# Study Guide: A Minibinder Against the Major Exported Protein of Planctomycetaceae

The target is the major exported protein from Planctomycetaceae; the binder is a 75-residue minibinder.

Target sequence: MAADILLKIEGVEGDSKTDGHEGEIDILSASLGATNPSSRAYGGGAGTAKVNVHDLVITKRADKASPTFFLKTCEGTHYDSATLVFRKAGGDGGPVEYMKYEMTHVFVSSWQQSGGGNQFAMENVSLSFEKLKVTFTGQDDAGAATEPVETEWDIAANKKP

Starting binder sequence: MLYFVELRDRRTGEPVQHAIVNGDERDAEAFADEARRRHPGLDVEYEPIDPDDEGHMRRVMRYIAAVMEYRLRHR

Backbone model:
């Protein structure tokens, strides 16, 4: 089956055989958000309970990109861009790409492999970024793309002086 | 099939995290169960993504935006 979530990172080669996305990375899940680590032991009123903003976390099977992610985590090298594409099976026109996340100035902040022995290996990869744009594109009754809805965030906007 | 997962602060109801899971309902439930185990202070719900339902997708987009706003507010 063609993958429904695909990740493209400039300069990173994966194993995807999905038509139109050959050599990209098949993704099983993607998660983004923050947690509040200080809610556990120390409630201390005015204490600065700072939320841990975590990176985009993806889950993938081991593939050709795995050694590259491991190496780049160790090196701290950034990539100019990364794109997640979310797809569904389409009618006559093939799969429909209805949503994407476009990230700018991407770092691999962690790479973790898990799984039993030598069998199937699953990997968690954390990606930090400075900008994120999320776009949804719908379809009308004839299957044509409608006006996209998009929102963009520039996380690095406050880094000057 | 893709599932949209909402993770909210149990005390405040704030949208603190989202996930998109590729699989069937069992995969989404497994993701949600793991998230609840690791973060007992979160309420976790999921639903299938219906990209042909623009109302549903606008709600998804609003949730993602709320998570990003929460993230920026607390960085």
């Amino acid at each position: 089956m063609a993958a429904d979530i695909l990740l493209k990172i400039e300069g990173v080669e994966g194993d995807s055989k999905t038509d139109g996305h050959e050599g990209e990375i098949d993704i099983l899940s993607a998660s983004l958000g923050a947690t509040n680590p200080s809610s556990r032991a120390y409630g201390g009123g005015a204490g600065t309970a700072k939320v841990n903003v975590h990176d985009l976390v993806i889950t993938k099977r081991a593939d050709k990109a795995s050694p590259t992610f491991f190496l780049k985590t160790c090196e701290g090298t950034h990539y100019d861009s990364a794109t997640l594409v979310f797809r569904k099976a389409g009618g006559d026109g093939g799969p429909v790409e209805y949503m994407k996340y476009e990230m700018t100035h991407v770092f691999v902040s962690s790479w973790q492999q898990s799984g039993g022995g030598n069998q199937f290996a699953m990997e968690n990869v954390s990606l930090s970024f400075e900008k994120l744009k999320v776009t949804f594109t719908g379809q009308d009754d004839a299957g044509a793309a409608t006006e996209p809805v998009e929102t963009e965030w520039d996380i690095a906007a406050n880094k000057k002086p | 099939m893709l599932y949209f997962v909402e993770l909210r602060d149990r005390r405040t109801g704030e949208p603190v995290q989202h996930a998109i899971v590729n699989g069937d309902e069992r995969d989404a439930e497994a993701f949600a169960d793991e998230a609840r185990r690791r973060h007992p202070g979160l309420d976790v719900e999921y639903e299938p993504i219906d990209p042909d339902d623009e109302g549903h997708m606008r709600r998804v987009m609003r949730y993602i935006a709320a998570v990003m706003e929460y993230r920026l507010r607390h960085r």

Every structure, contact and outcome here comes from computer prediction; no assay has measured any of them.

## 1. A19R and A65E

Q: The starting design is the first running best. Its A19, on strand 2, sits against target S31, and its A65, on helix 2, against target W153. What happens with the mutations A19R and A65E?

A: The pair is predicted to be damaging, and the running best stays. R19 hydrogen-bonds to target S29 and T59 and keeps S31. E65 leaves W153 for T151, where it also forms a hydrogen bond. One likely reason is that a charged side chain suits the ground beside W153 less well than a small nonpolar one.

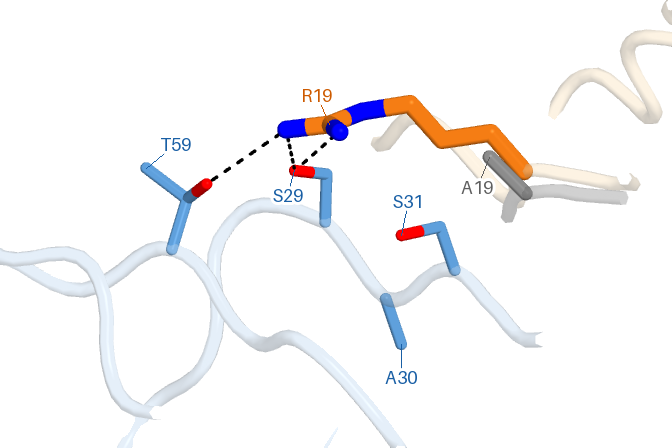
Close-up of A19R, with the old side chain in gray, the new one in orange and target residues S29, A30, S31 and T59 in blue. These views use one predicted model apiece and draw its polar contacts as dashes; the text follows the consensus of the predictions, so the two can differ.

## 2. A19S and V21A

Q: The running best is still the starting design. A19 touches target S31, while V21, also on strand 2, only grazes L28 and S29. What do A19S and V21A do?

A: They are predicted to be tolerated, with no real change, so neither is carried forward. S19 stays against S31 and adds a hydrogen bond to it; A21 grazes the same two residues as before. Both new side chains are small, which probably explains the mild effect.

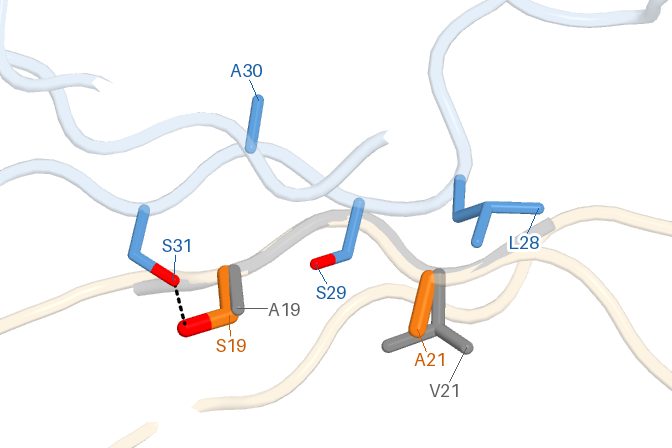
Close-up of A19S and V21A with target residues L28, S29, A30 and S31.

## 3. M1H, L2Y and E54W

Q: On strand 1, M1 brushes target D4, and L2 rests on D4, I5 and F86. E54, on helix 2, skims F136, G138 and Q139. How does the variant with M1H, L2Y and E54W fare?

A: It is predicted to be severely damaging, and the running best is unchanged. H1 has no lasting contact. Y2 keeps L2's neighbors, adds R87 and Y98, and its side chain hydrogen-bonds to the backbone of D4 and R87. W54 settles on F136 and V149. More contacts come with a much worse prediction, and the contacts don't explain why.

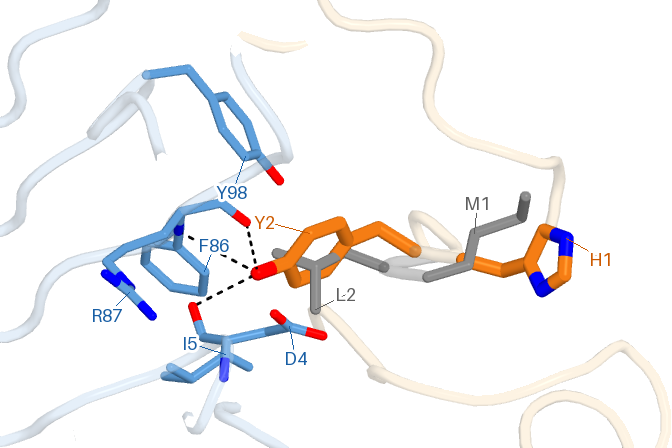
Close-up of L2Y and M1H with target residues D4, I5, F86, R87 and Y98.

## 4. L2I, Q17I and I49L

Q: L2 covers target D4, I5 and F86. Q17, on strand 2, hydrogen-bonds to S31 and lies against G33 and H54. I49, in a loop, rests on Y98. What follows from L2I, Q17I and I49L?

A: This variant is predicted to be tolerated, about level with the running best, which stays. I2 keeps D4 and I5 but loses F86; I17 keeps only G33; L49 still meets Y98. At positions 2 and 49 the swaps preserve nonpolar character and similar size, which may be why the change costs little.

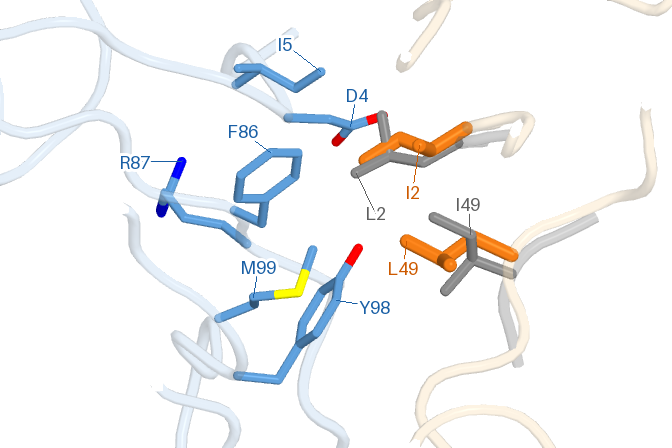
Close-up of L2I and I49L with target residues D4, I5, F86, R87, Y98 and M99.

## 5. Q17T, N22Y and H74Q

Q: Q17 has the contacts just described. N22, on strand 2, touches target I5 and L28 and pairs with L28 backbone to backbone. H74, on helix 2, sits against V51. Can the design absorb Q17T, N22Y and H74Q?

A: No: the prediction is heavily damaging, and nothing is carried forward. T17's side chain hydrogen-bonds to the backbone of L32, and T17 sits against A34. Y22 touches D4 and L28 but loses the backbone pairing, and Q74 holds nothing steadily. V16's backbone bond to A34 also disappears, so weakened strand pairing is a plausible cause.

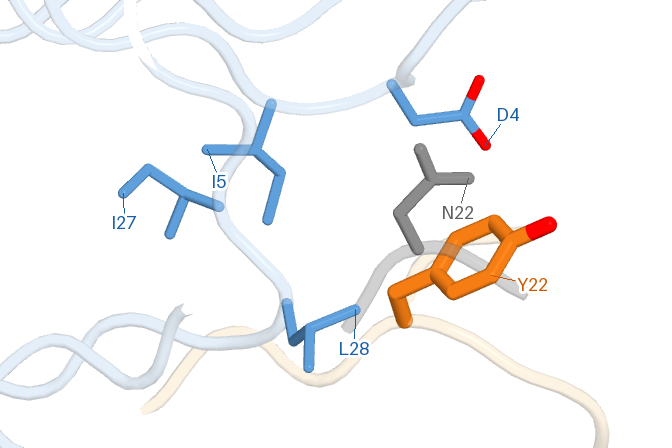
Close-up of N22Y with target residues D4, I5, I27 and L28.

## 6. V16I, Y70W and L72K

Q: V16, on strand 2, pairs with target A34 through the backbone. On helix 2, Y70 sits against A34 and V51, and L72 against W153 and I155. What is the effect of V16I, Y70W and L72K?

A: The variant is predicted to be damaging, so the running best holds. I16 merely grazes G33 and A34, W70 grazes H54, and K72 grazes W153 and N158. A charged lysine is probably a poor replacement for leucine beside W153 and I155, though the three mutations can't be separated.

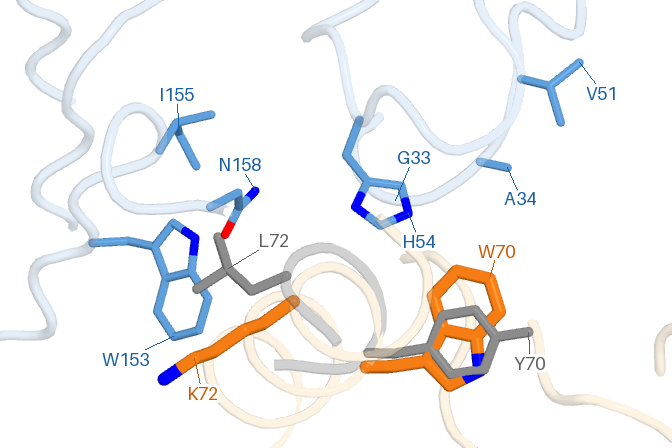
Close-up of L72K and Y70W with target residues G33, A34, V51, H54, W153, I155 and N158.

## 7. L2I, P51R and M61V

Q: L2 covers target D4, I5 and F86. P51, in a loop, lies on K88 and Y98, and M61, on helix 2, on V134 and F136. Where do L2I, P51R and M61V lead?

A: To a prediction of severe damage; the running best remains. I2 again loses F86. R51 still touches K88 and Y98, and its side chain hydrogen-bonds to the backbone of P95, but it sets one positive charge near another, K88. V61 trades its two partners for V149. The like charges may contribute, but their share is unknown.

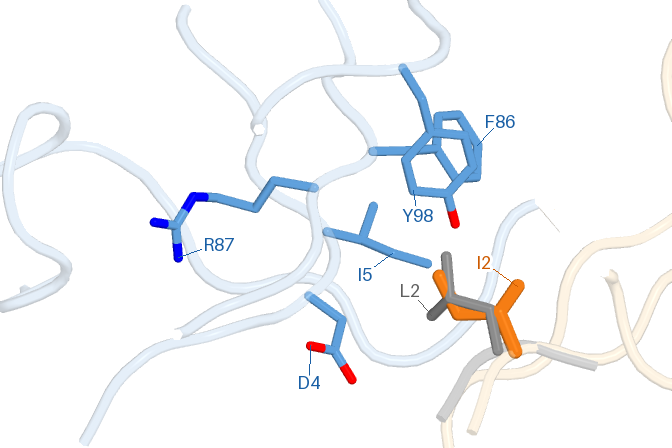
Close-up of L2I with target residues D4, I5, F86, R87 and Y98.

## 8. A19L, M68W and R71L

Q: A19 touches target S31. On helix 2, M68 sits among L32, L132 and W153, while R71 lies against V53 and hydrogen-bonds through its side chain to the backbone of H54. What do A19L, M68W and R71L bring?

A: They are predicted to be strongly damaging, and none is kept. L19 stays on S31. W68 keeps M68's partners and adds F129 and I155. L71 touches G33, A34 and H54 without the hydrogen bond. Contacts alone don't account for so large a drop; the added bulk at 19 and 68 may be hard to fit.

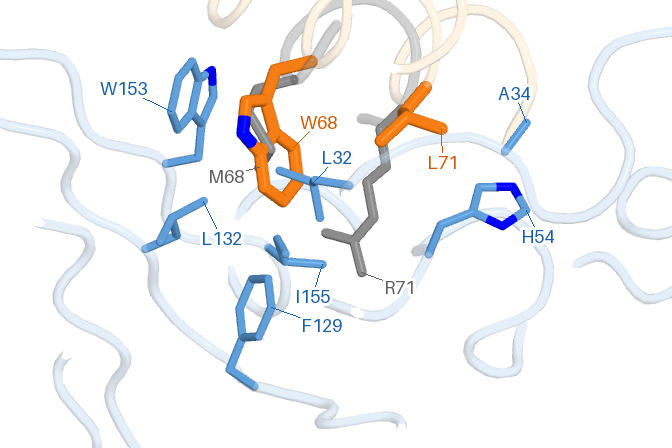
Close-up of R71L and M68W with target residues L32, A34, H54, F129, L132, W153 and I155.

## 9. H18Y and E54Y

Q: H18, on strand 2, makes backbone bonds to target S31 and L32, lies on L32 and hydrogen-bonds to Y101. E54 only skims F136, G138 and Q139. How do H18Y and E54Y compare with the running best?

A: Together they are predicted to be damaging, and the running best stays. Y18 reproduces all of H18's contacts. Y54 gains G138, Q139 and T146, with side-chain hydrogen bonds to the backbone of Q139 and D140. Meanwhile binder I64 loses Y101 and V134, a nonpolar loss that may outweigh the gains.

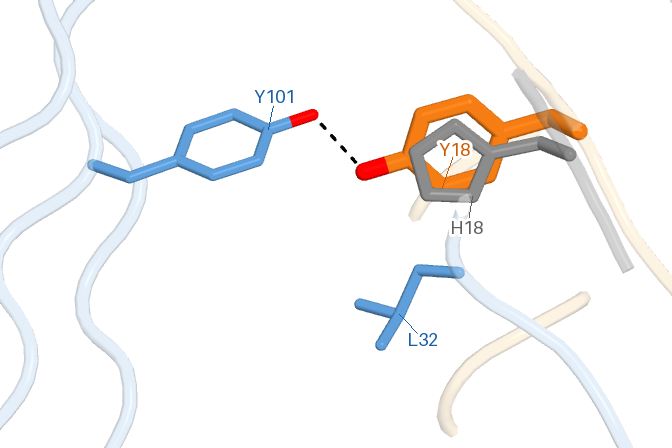
Close-up of H18Y with target residues L32 and Y101.

## 10. E54Q and A65V

Q: E54 skims the same three target residues, and A65 sits against W153. What changes with E54Q and A65V?

A: Very little: the variant is predicted to be tolerated, and the running best is kept. Q54 skims the same residues, while V65 moves from W153 to T151. Glutamine is close to glutamate in size and valine is still nonpolar, which fits the small effect.

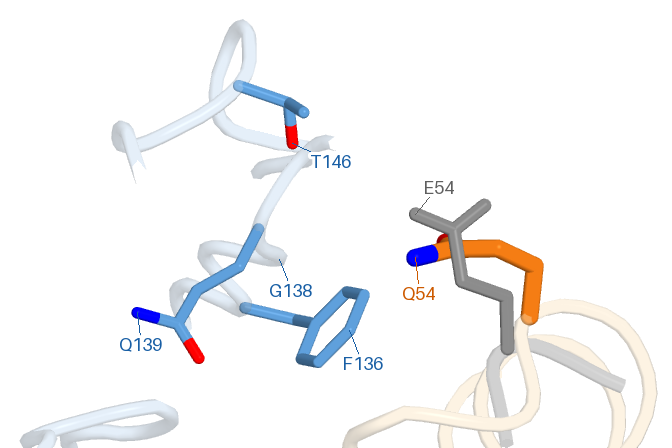
Close-up of E54Q with target residues F136, G138, Q139 and T146.

## 11. F31S and H39T

Q: Binder F31, on helix 1, grazes target S29 and S31. H39, in a loop, sits against T35. What is the outcome of F31S and H39T?

A: The pair is predicted to be advantageous and becomes the running best. Binder S31 makes no steady contact, and T39 keeps T35. Elsewhere, the side chains of Q17 and R71 gain hydrogen bonds to the backbone of A34 and G33, while Q17 and H18 lose theirs to target S31. The mutated residues gain nothing themselves, so the cause remains unclear.

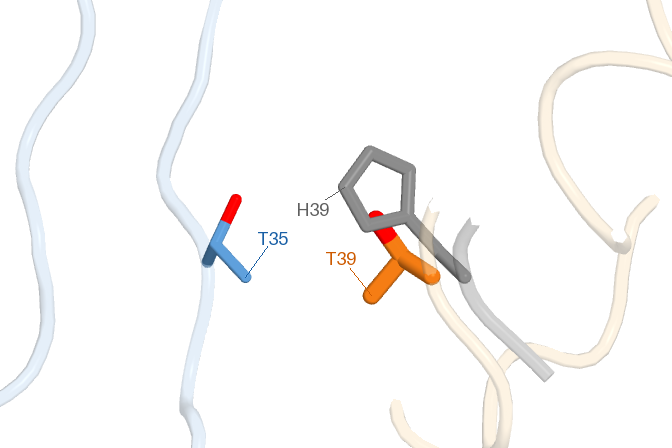
Close-up of H39T with target residue T35.

## 12. Q17R, S31Y and R71M

Q: In the new running best, Q17 touches target G33 and A34 and hydrogen-bonds to T35 and the backbone of A34. Binder S31 is idle. R71 lies on L32, G33 and V53, with side-chain bonds to the backbone of G33 and H54. What do Q17R, S31Y and R71M do?

A: The variant is predicted to be advantageous and is carried forward whole. R17 forms a salt bridge with D55 and hydrogen-bonds to S31 and to the backbone of S31, G33 and A34. Y31 touches S29 and hydrogen-bonds to target S31. M71 rests on G33, A34 and H54. The opposite charges of R17 and D55 likely help, but no variant isolates them.

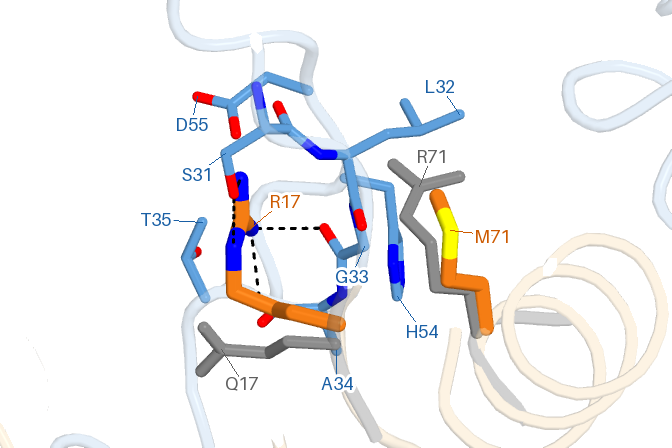
Close-up of Q17R and R71M with target residues S31, L32, G33, A34, T35, H54 and D55.

## 13. V16A, T39V and M57Q

Q: V16 pairs with the backbone of target A34 and touches P37. T39 now has no steady contact. M57, on helix 2, sits against Y98 and F136. Do V16A, T39V and M57Q suit this site?

A: They are predicted to be severely damaging, and the running best stays. A16 keeps its backbone pairing but loses P37, V39 grazes S38, and Q57 keeps F136 but not Y98. A polar glutamine is probably a weaker partner than methionine for these aromatic residues.

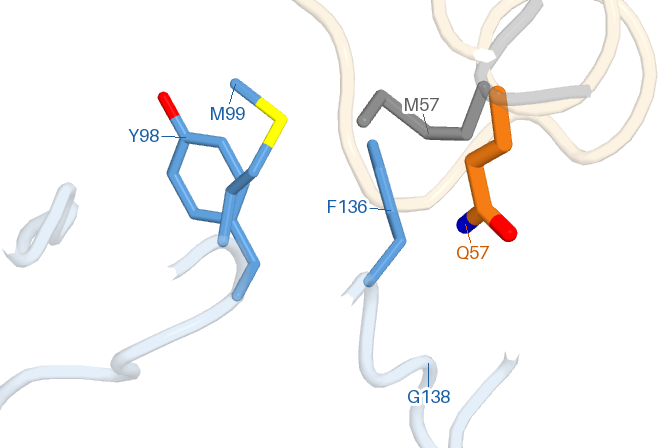
Close-up of M57Q with target residues Y98, M99, F136 and G138.

## 14. E69I and M71N

Q: E69, on helix 2, has no steady target contact, while M71 rests on G33, A34 and H54. What comes of E69I and M71N?

A: The prediction is damaging, and neither is carried forward. I69 is still without a contact. N71 keeps all three neighbors and adds a side-chain hydrogen bond to the backbone of A34, though Y70 loses A34. Swapping a nonpolar side chain for a polar one at 71 may hurt, but the contacts don't settle it.

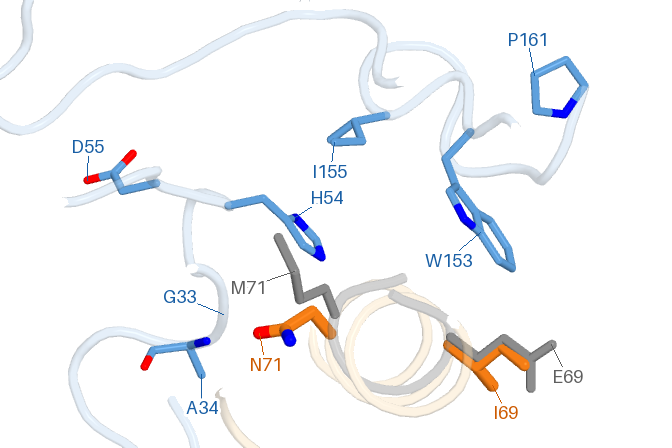
Close-up of M71N and E69I with target residues G33, A34, H54, D55, W153, I155 and P161.

## 15. L2H, T39Y and I49L

Q: L2 still covers target D4, I5 and F86, T39 is idle, and I49 rests on Y98. How does the design respond to L2H, T39Y and I49L?

A: The trio is predicted to be advantageous and becomes the running best. H2 touches A3, I5, F86 and Y98, and its side chain hydrogen-bonds to Y98 and the backbone of D4. Y39 reaches P37, and L49 keeps Y98. A polar ring at position 2 can both pack and hydrogen-bond, a likely but unisolated benefit.

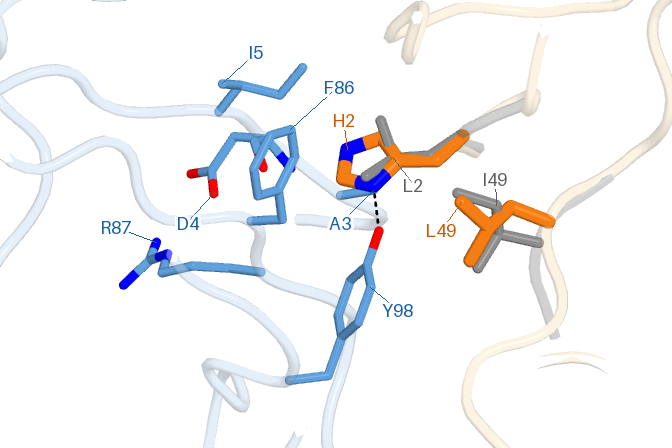
Close-up of L2H and I49L with target residues A3, D4, I5, F86, R87 and Y98.

## 16. R17H, L42M and A65L

Q: R17 holds its salt bridge to target D55 and its hydrogen bonds around S31 to A34. L42, on strand 3, touches P37, and A65 sits against W153. What happens with R17H, L42M and A65L?

A: The variant is predicted to be damaging, leaving the running best in place. H17 touches L32 and G33 and hydrogen-bonds to the backbone of A34, but the salt bridge is gone. M42 shifts to T35, and L65 stays on W153. Losing the charge pairing with D55 is a reasonable suspect.

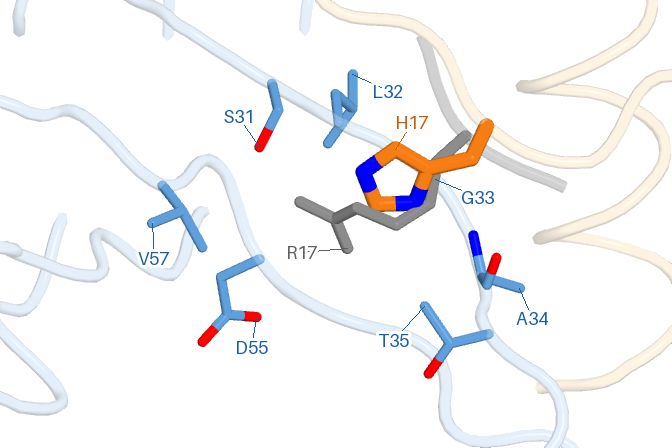
Close-up of R17H with target residues S31, L32, G33, A34, T35, D55 and V57.

## 17. A19I and M71T

Q: A19 sits against target S31, and M71 against G33, A34 and H54. What do A19I and M71T change?

A: The pair is predicted to be tolerated, roughly equal to the running best, which is kept. I19 and T71 retain the old partners, in keeping with the small effect, although Y31 loses its hydrogen bond to target S31 and H18 its packing on Y101.

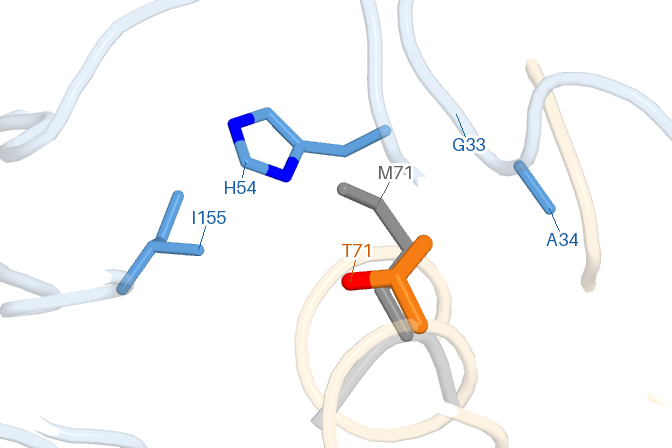
Close-up of M71T with target residues G33, A34, H54 and I155.

## The best design

The overall best is the variant with L2H, T39Y and I49L, built on the two earlier advances. It is predicted to be far better than the start, with a confidently modelled interface; whether it really binds is unknown.

Final binder sequence: MHYFVELRDRRTGEPVRHAIVNGDERDAEAYADEARRRYPGLDVEYEPLDPDDEGHMRRVMRYIAAVMEYMLRHR

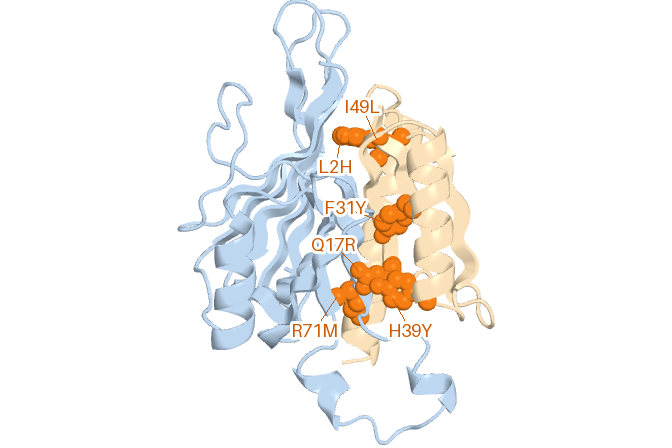
The whole final complex, with the target in pale blue, the binder in pale orange and the side chains that differ from the start as orange spheres.

## What this target wants from a binder

The predictions favor a binder strand whose backbone pairs with the target's A30, L32 and A34, through I20, H18 and V16, and with L28 through N22. Beside it, position 17 appears to favor arginine, which can reach D55; histidine there came with a worse prediction, though alongside other mutations. Position 2 seems to suit a side chain that both packs and hydrogen-bonds, as histidine does, but tyrosine's poor showing, also in company, warns that contacts alone are not enough.

On helix 2, the predictions favor nonpolar side chains: M57 and M61 against F136, M68 and A65 near W153, and L72 by I155. Position 71 is less strict, since methionine and threonine rank about alike. Position 19 accepts serine or isoleucine in tolerated variants.

What to avoid, as far as combined mutations can show, is charge beside W153, a positive charge near K88, lost strand pairing, and large aromatics at position 54, where both variants carrying one fared worse. Most of these lessons rest on mutations tested together, so each is a lead to test singly.